The binder covered a surface of a sensory transduction histidine kinase from Rhodospirillales made up of an exposed strand edge, a largely hydrophobic sheet face with an arginine at one side, and a methionine-rich stretch at the C-terminus. The binder was a nanobody (VHH), and residues are numbered sequentially along each chain shown, not by an antibody scheme. All structures and effects on binding were computed, not measured.

Target sequence: MVAALMDVIPHPIFFKGRDGRYLGCNSHFCQMLGYGYEEVVGKTVFEIAPSNLAQVYHEADLKLMEAGGTQCYASSVKYGDGLTRRGVFFKSVFHDKDGAPAGLVGMFYPMEFMLHVIDM

Starting nanobody: QVQLVESGGGSVQAGGSLRLSCAASGSISDFLVAGWFRQAPGKEREGVAALLNSDGSTYYANSVKGRFTVSLDNAKNTVYLQMNSLKPEDTALYYCAALASASGPSSSYSDLFYWGQGTQVTVSA

Predicted structure:
Amino acid sequence: MVAALMDVIPHPIFFKGRDGRYLGCNSHFCQMLGYGYEEVVGKTVFEIAPSNLAQVYHEADLKLMEAGGTQCYASSVKYGDGLTRRGVFFKSVFHDKDGAPAGLVGMFYPMEFMLHVIDM
Amino acid sequence: QVQLVESGGGSVQAGGSLRLSCAASGSISDFLVAGWFRQAPGKEREGVAALLNSDGSTYYANSVKGRFTVSLDNAKNTVYLQMNSLKPEDTALYYCAALASASGPSSSYSDLFYWGQGTQVTVSA
Repeated sequence: MVAALMDVIPHPIFFKGRDGRYLGCNSHFCQMLGYGYEEVVGKTVFEIAPSNLAQVYHEADLKLMEAGGTQCYASSVKYGDGLTRRGVFFKSVFHDKDGAPAGLVGMFYPMEFMLHVIDM
Repeated sequence: QVQLVESGGGSVQAGGSLRLSCAASGSISDFLVAGWFRQAPGKEREGVAALLNSDGSTYYANSVKGRFTVSLDNAKNTVYLQMNSLKPEDTALYYCAALASASGPSSSYSDLFYWGQGTQVTVSA
């Protein structure tokens, strides 16, 4: 799925492979971090986020990939403007054609936008 | 498992105050976000206030900032909305809502959202 199609959703969207490396993201994710698309793809969270936050994301991703299904938890993201903002991660496992876990898709929903949609 | 029940609505003159309560019948210690929404006749439902349970941070719609305060009492499983300096445009049906945390093989994101039945607030000029 091309990142431009994911831009219909007005929130940062990303997806990662089993190895924890970004496979893609939408433009809202790039805007959030202050990176271009090509600067994100292939990177780990440790290469693009502060180490304490990256550790939280990494540990959450390991739990999600091991257990399967969905994940919804509060965290923070350091934006490209240097400010750290609170919000909620929504993540789900996706599977390959053989039904094996292949990675995860995620969205970060900043606290300031939580008033727009809770009932989806 | 969890039910949200609003109370405290009613009629008040402009400039007045009301305090809404939202009682949760289950544990809400697993909720990530609790908040209030409102819907006026003929309009779409809009967010009013939200509270992030993990650190107590709050967020408000611009139309209510400085007038409304959201709070959470985890010991009573109750979310509050203190509404001061009420205006006729605050007239609406007010809903309590919550977003639960999830980890593992949950069925869908729609199972994480909880809504109350609503309580009416009417502000007369």

In the starting model, CDR3 ran along the strand edge, with binder A102 and G104 forming backbone hydrogen bonds to target C72 and T70. Binder L32 and L99 covered the sheet around target V88, while S54 and D55 in CDR2 engaged target R86. Framework residues F37, R45, G47 and W115 met the target's tail between L115 and D119. Each mutant was compared with the parent sequence, meaning the best design up to that point.

The mutant S103->T/Y109->F outperformed the starting sequence in silico and became the parent sequence. In CDR3, S103 had only grazed target T70 and Q71, whereas T103 rested against K63 and Q71. Binder F109 gave up the tyrosine's hydrogen bonds to target S92 and the K91 backbone, but kept its ring against T70 and F90 and also lay against K91. Nonpolar contact may matter more here than the hydroxyl, although neither mutation was tested alone.

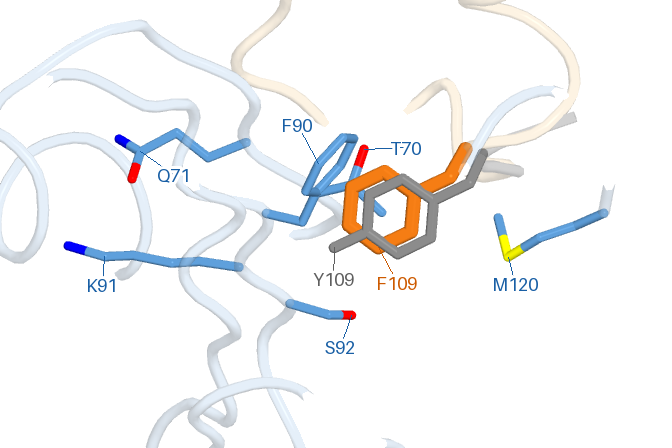
Y109->F near target T70, F90, K91 and S92, with the old side chain in gray, the new one in orange and target residues in blue. In every panel, a dashed line is a polar contact in that particular model; the text counts only contacts that most of the models share.

L52->I/F109->E was predicted to weaken binding greatly. In the parent sequence, L52 of CDR2 lay against target R86 and M111, and F109 against target T70, F90 and K91. The mutant could not be placed reliably, so its contacts were unknown. Putting a carboxylate in the aromatic ring's site was a plausible cause, but branching at position 52 may also have contributed.

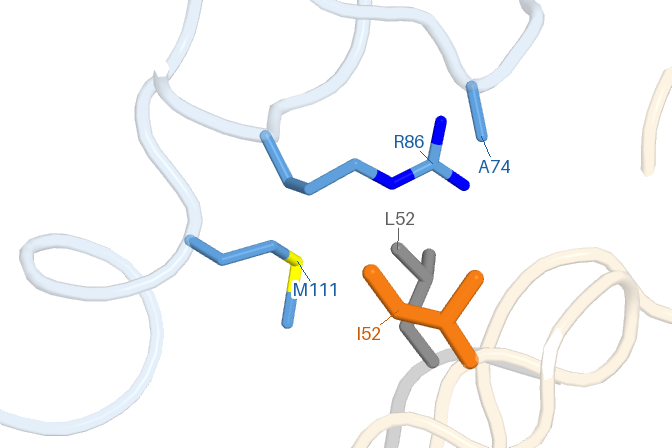
L52->I beside target A74, R86 and M111.

The calculation disfavored S54->R. The CDR2 serine had formed a hydrogen bond with target R86, whereas the arginine only brushed target A74. Binder D55 and S57 picked up contacts with R86, while F37 and W115 lost theirs with target I118. A long, positive side chain probably sat poorly so near the target's own arginine.

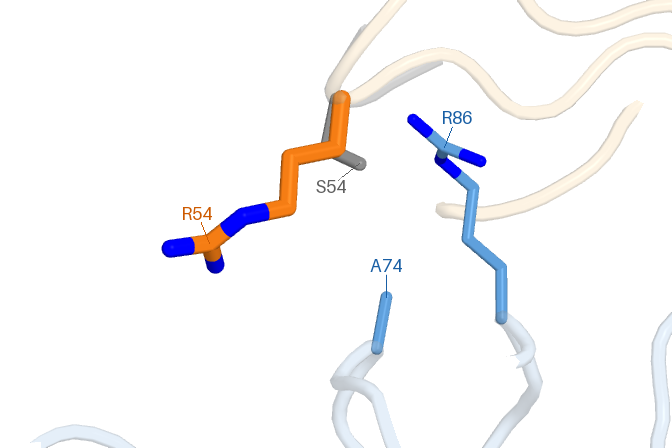
S54->R with target A74 and R86.

V33->I/P105->A underperformed the parent sequence in silico. The longer I33 in CDR1 kept the valine's contact with target M111 and reached M114 as well, and binder T103 gained a hydrogen bond to target Q71. Position 105 in CDR3 only skimmed the target around G69, whether proline or alanine. These contacts did not explain the result, though losing the proline may have loosened the loop.

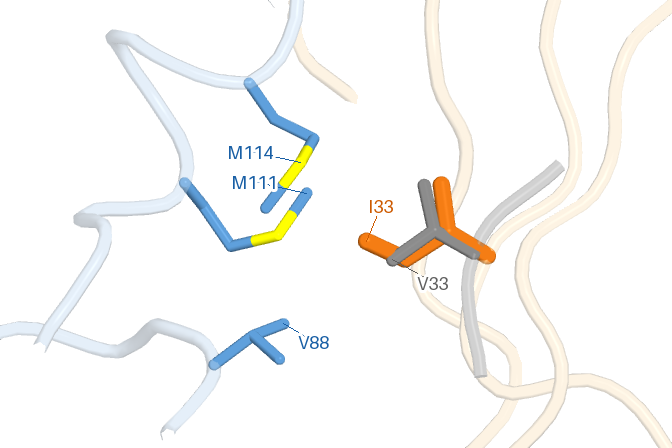
V33->I facing target V88, M111 and M114.

The pair V33->I/L52->M was expected to hurt binding. Here binder I33 contacted target M114 and I118 in place of M111, and M52 kept target M111 but traded R86 for A74 and G87. The backbone hydrogen bond from binder G47 to target L115 disappeared, as did the contact of binder F113 with target F90. The reshaped side chains may have disturbed the fit of the target's tail. Both mutants carrying I33 fell behind, but each had a second mutation.

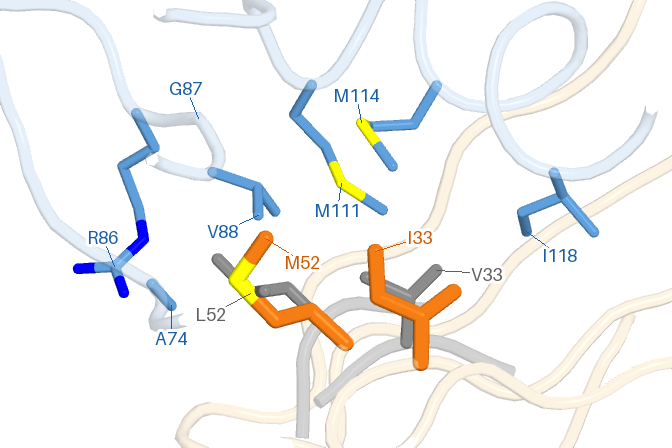
L52->M and V33->I among target A74, R86, G87, M111, M114 and I118.

A102->Q/T103->N/G104->N was strongly disfavored by the calculation. This part of CDR3 had followed the strand edge, with A102 and G104 bonded to the backbone of target C72 and T70, and T103 leaning on target K63 and Q71. No dependable binding mode emerged for the mutant. Glycine permits backbone angles that most residues find costly, so its replacement may have upset the pairing, although the three mutations could not be separated.

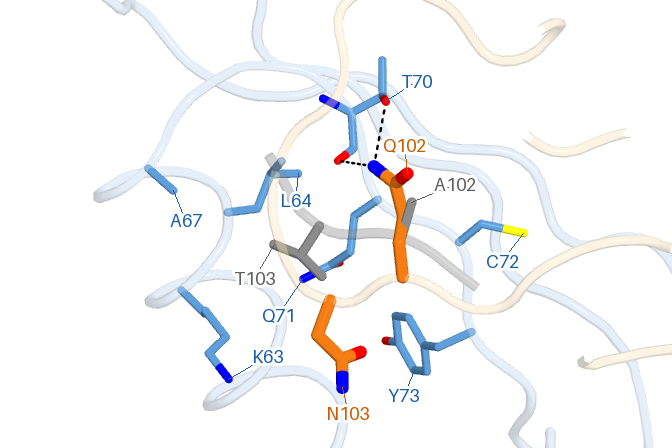
T103->N and A102->Q near target K63, T70, Q71 and C72.

L99->T/F109->W was predicted to impair binding severely. In the parent sequence, binder L99 covered target C72, V88 and F90, and F109 also bore on F90. The mutant's position on the target was uncertain. Threonine offers less hydrophobic surface than leucine, and tryptophan needs more room than phenylalanine, so either could have spoiled the fit of CDR3 on the sheet.

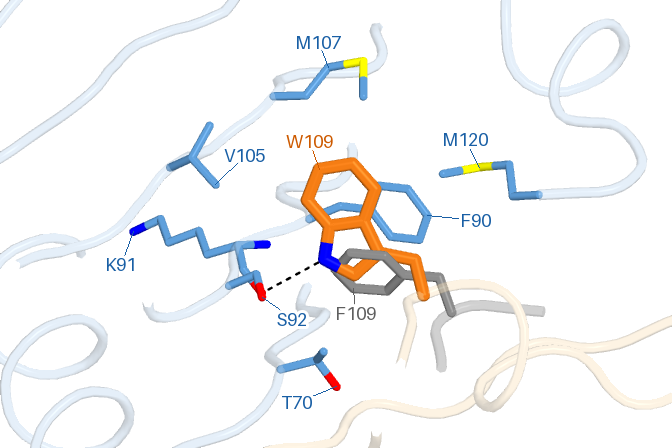
F109->W with target T70, F90, K91, S92 and neighboring residues.

A102->Y/S106->R was predicted to strengthen binding, and both mutations entered the parent sequence. Y102 kept the backbone hydrogen bond to target C72 and added contact with T70. Binder S106 had made no lasting contact, whereas R106 hydrogen-bonded to target T70 through its main chain, which suggested an effect on loop shape more than charge pairing. Elsewhere, binder L32, V33 and Y59 gained contacts with target V88, M114 and E112, respectively, while G47 lost its bond to target L115.

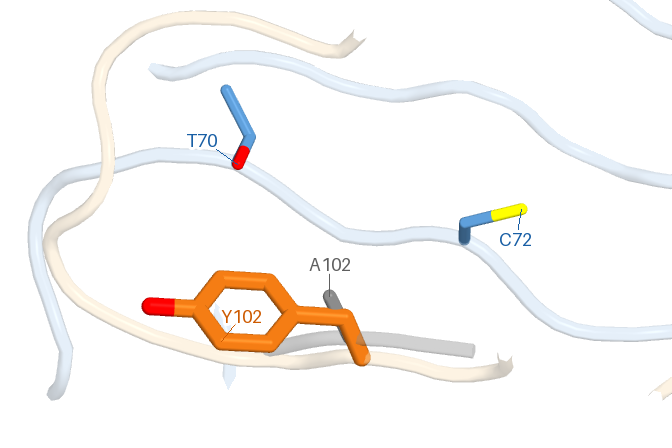
A102->Y alongside target T70 and C72.

The triple mutant L32->Y/T103->K/F109->S underperformed by a wide margin in silico, and its placement was too uncertain to assign contacts. Binder L32 had sat on target C72, Y73 and V88, T103 on K63 and Q71, and F109 on T70 and F90 through S92. Each change carried a plausible cost: a bulky ring against the sheet, a positive charge next to target K63, and the loss of an aromatic contact.

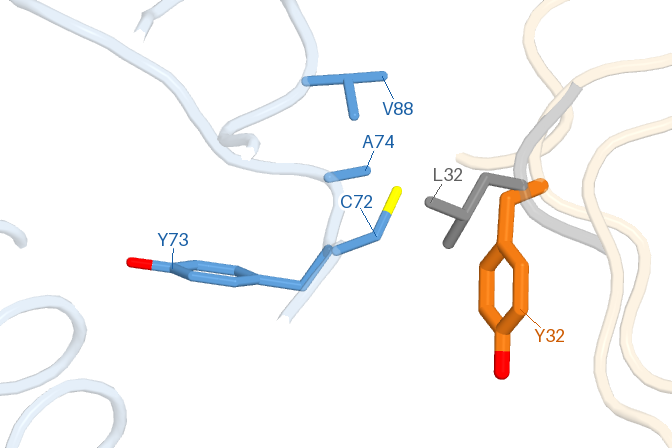
L32->Y near target C72, Y73, A74 and V88, with the mutant laid onto the earlier design's pose.

On its own, F109->R was expected to hurt binding badly. The phenylalanine had nestled against target T70, F90, K91 and S92, but the arginine made only glancing contact with D119 and M120. Binder Y102 also lost its contact with target T70, and R106 its bond to that residue's backbone. This single mutation implied that the site suited a neutral ring far better than a flexible cation, and that the ring helped hold the neighboring loop in place.

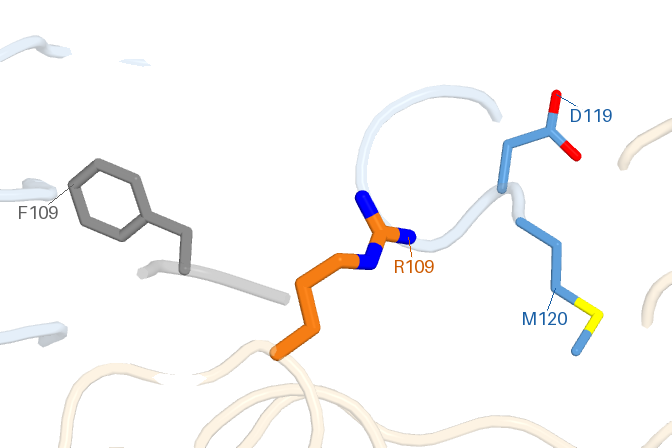
F109->R near target D119 and M120, with the old binder laid onto the new pose.

The calculation heavily disfavored Y59->S/Y102->T/L112->R. Shortening Y59 in CDR2 left only faint contact with target M111 and E112. Binder T102 kept the backbone bond to target C72 but no longer covered T70. R112, replacing a leucine that had lightly touched target C72, lay against T70 and hydrogen-bonded to it, while binder R106 lost its bond to the T70 backbone. The new polar contacts apparently did not make up for what was lost, including both aromatic rings.

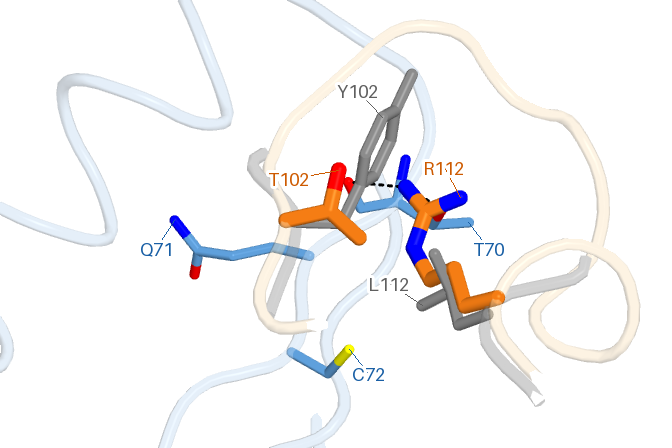
Y102->T and L112->R around target T70, Q71 and C72.

L32->I was predicted to improve binding and was carried forward. The CDR1 leucine had contacted target C72, Y73 and V88; the isoleucine kept Y73 and V88 and exchanged C72 for A74. As the only mutation, it accounted for the gain. The two side chains have the same size and similar hydrophobicity, so the branch nearer the backbone probably fitted this part of the sheet better.

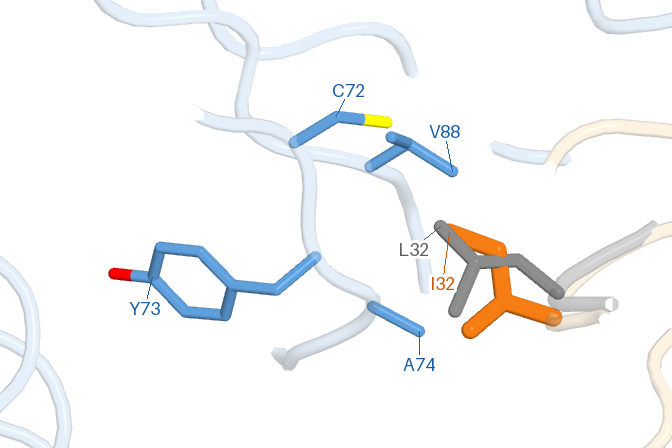
L32->I against target C72, Y73, A74 and V88.

I28->T/A34->L/S101->G was favored by the calculation and became the parent sequence. Positions 28 and 34 in CDR1 had no persistent target contact before or after, and position 101 in CDR3 remained at the fringe of target C72. Direct contacts therefore did not explain the gain. Elsewhere, binder F37 and G47 re-engaged target L115 and I32 shifted from target A74 back to C72, while binder R45 and Y59 lost target I118 and E112. The mutations may have acted indirectly, by changing how the nanobody was seated.

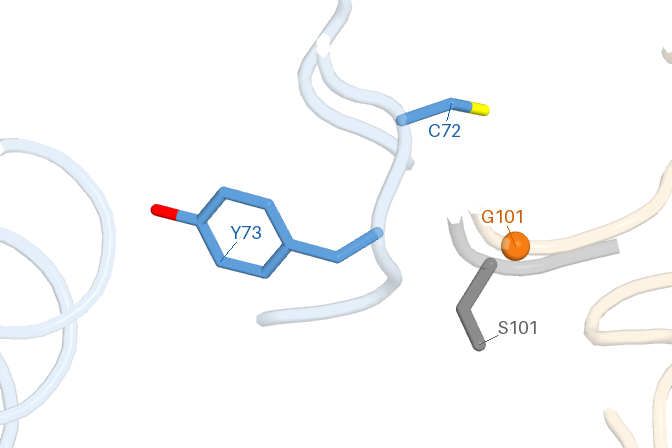
S101->G next to target C72 and Y73.

Y102->S/R106->L was predicted to weaken binding. S102 preserved the backbone bond to target C72 but lacked the tyrosine's contact with T70, and L106 merely grazed T70 where the arginine had hydrogen-bonded. Binder G104 also lost its backbone bond to target G69. This agreed with the earlier gain at these positions and pointed to the value of enclosing target T70, again without separating the two.

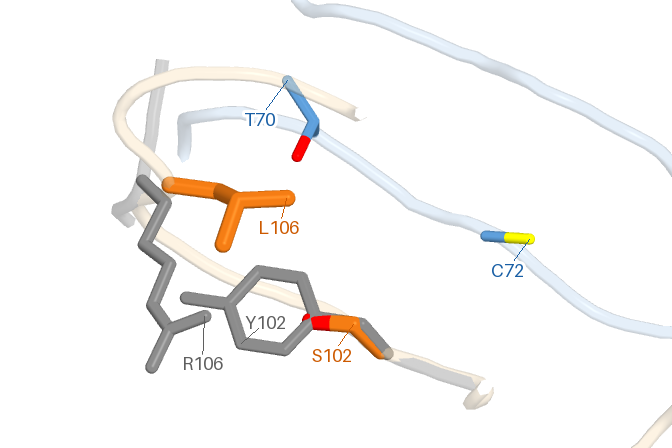
Y102->S and R106->L with target T70 and C72.

The mutant S108->R/F109->S underperformed in silico. Binder S108 had been in marginal contact with target T70, and F109 had covered T70, F90 and K91; neither replacement held a steady contact. Binder Y102, G104 and F37 lost contacts with target T70, G69 and L115, respectively, although T103 gained target L64. Removal of the ring was the likelier cause. The penalty was milder than with F109->R in an earlier parent sequence, perhaps because a small neutral residue was easier to accommodate than a charged one.

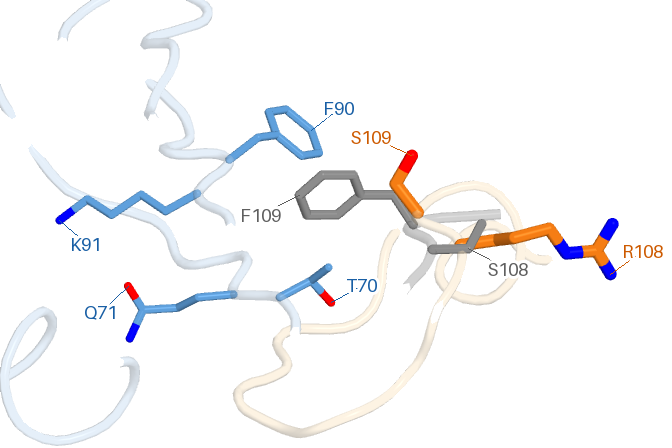
F109->S and S108->R near target T70, Q71, F90 and K91.

D55->Q was predicted to impair binding. The CDR2 aspartate had formed a salt bridge with target R86. Glutamine still lay against R86 and hydrogen-bonded to it, but without a complementary charge, and binder F113 lost contact with target M120. The negative charge thus appeared to supply something that a neutral hydrogen bond could not.

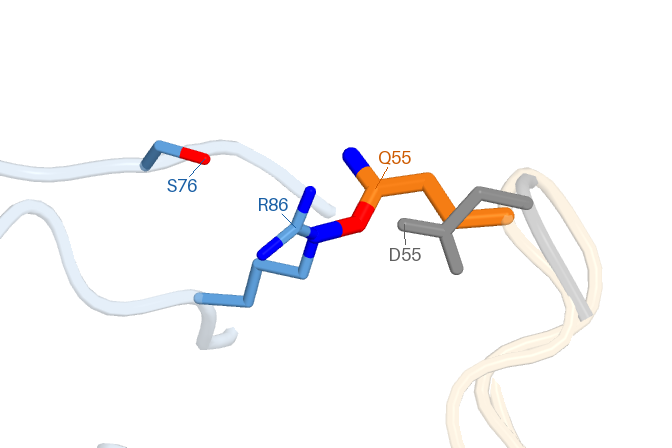
D55->Q beside target S76 and R86.

Y59->R/R106->H greatly underperformed the parent sequence in silico, and the nanobody shifted on the target. Y59 had rested on target M111, whereas R59 met L115, H116 and I118 and formed a salt bridge with D119. H106 kept only a light touch on target T70 in place of the hydrogen bonding. Binder V33 lost target M111, and F37 and G47 lost target L115. The new salt bridge seemed to come at the expense of the original seating.

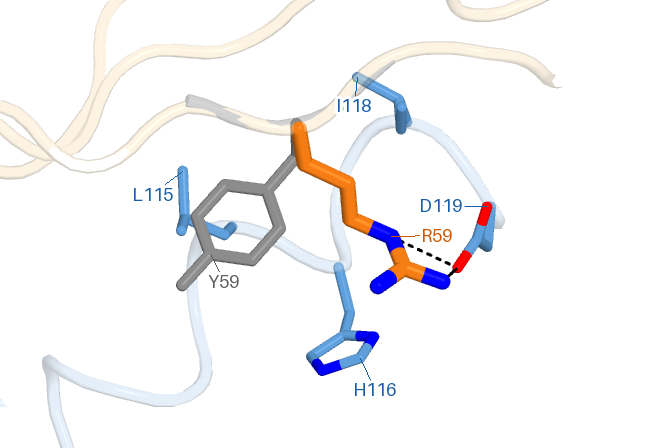
Y59->R near target L115, H116, I118 and D119, with the old binder laid onto the new pose.

The best design overall carried I28->T/L32->I/A34->L/S101->G/A102->Y/S103->T/S106->R/Y109->F. It far outperformed the starting nanobody in silico, and its interface was predicted with confidence.

Final sequence: QVQLVESGGGSVQAGGSLRLSCAASGSTSDFIVLGWFRQAPGKEREGVAALLNSDGSTYYANSVKGRFTVSLDNAKNTVYLQMNSLKPEDTALYYCAALAGYTGPRSSFSDLFYWGQGTQVTVSA

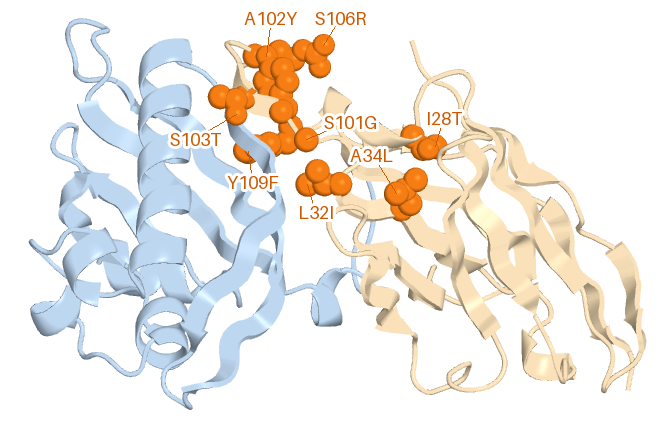
The whole final complex, with the target in pale blue, the binder in pale orange and side chains that differ from the start as orange spheres.

Against this target, the predictions favored a CDR3 whose backbone paired with target G69, T70 and C72 through binder positions 102, 104 and 106. The preferred loop had tyrosine at 102 together with arginine at 106, glycine at 104, and threonine at 103 against target K63 and Q71. On the sheet, they favored hydrophobic side chains: isoleucine at 32 over target Y73 and V88, leucine at 99 over V88 and F90, and phenylalanine at 109 among T70, F90 and K91. They also favored keeping binder D55 opposite target R86, binder V33, L52 and Y59 around target M111, and framework F37 and G47 at target L115. Binder T28, L34 and G101 were favored as a set, despite little direct contact.

The clearest things to avoid, each from a single mutation, were arginine at binder 109 or 54 and neutral glutamine at 55. The predictions also disfavored combinations that removed the rings at 59, 102 or 109, enlarged the residues at 32, 33 or 109, or replaced G104. New hydrogen bonds or salt bridges were not expected to help when they came at the cost of hydrophobic contacts and backbone pairing.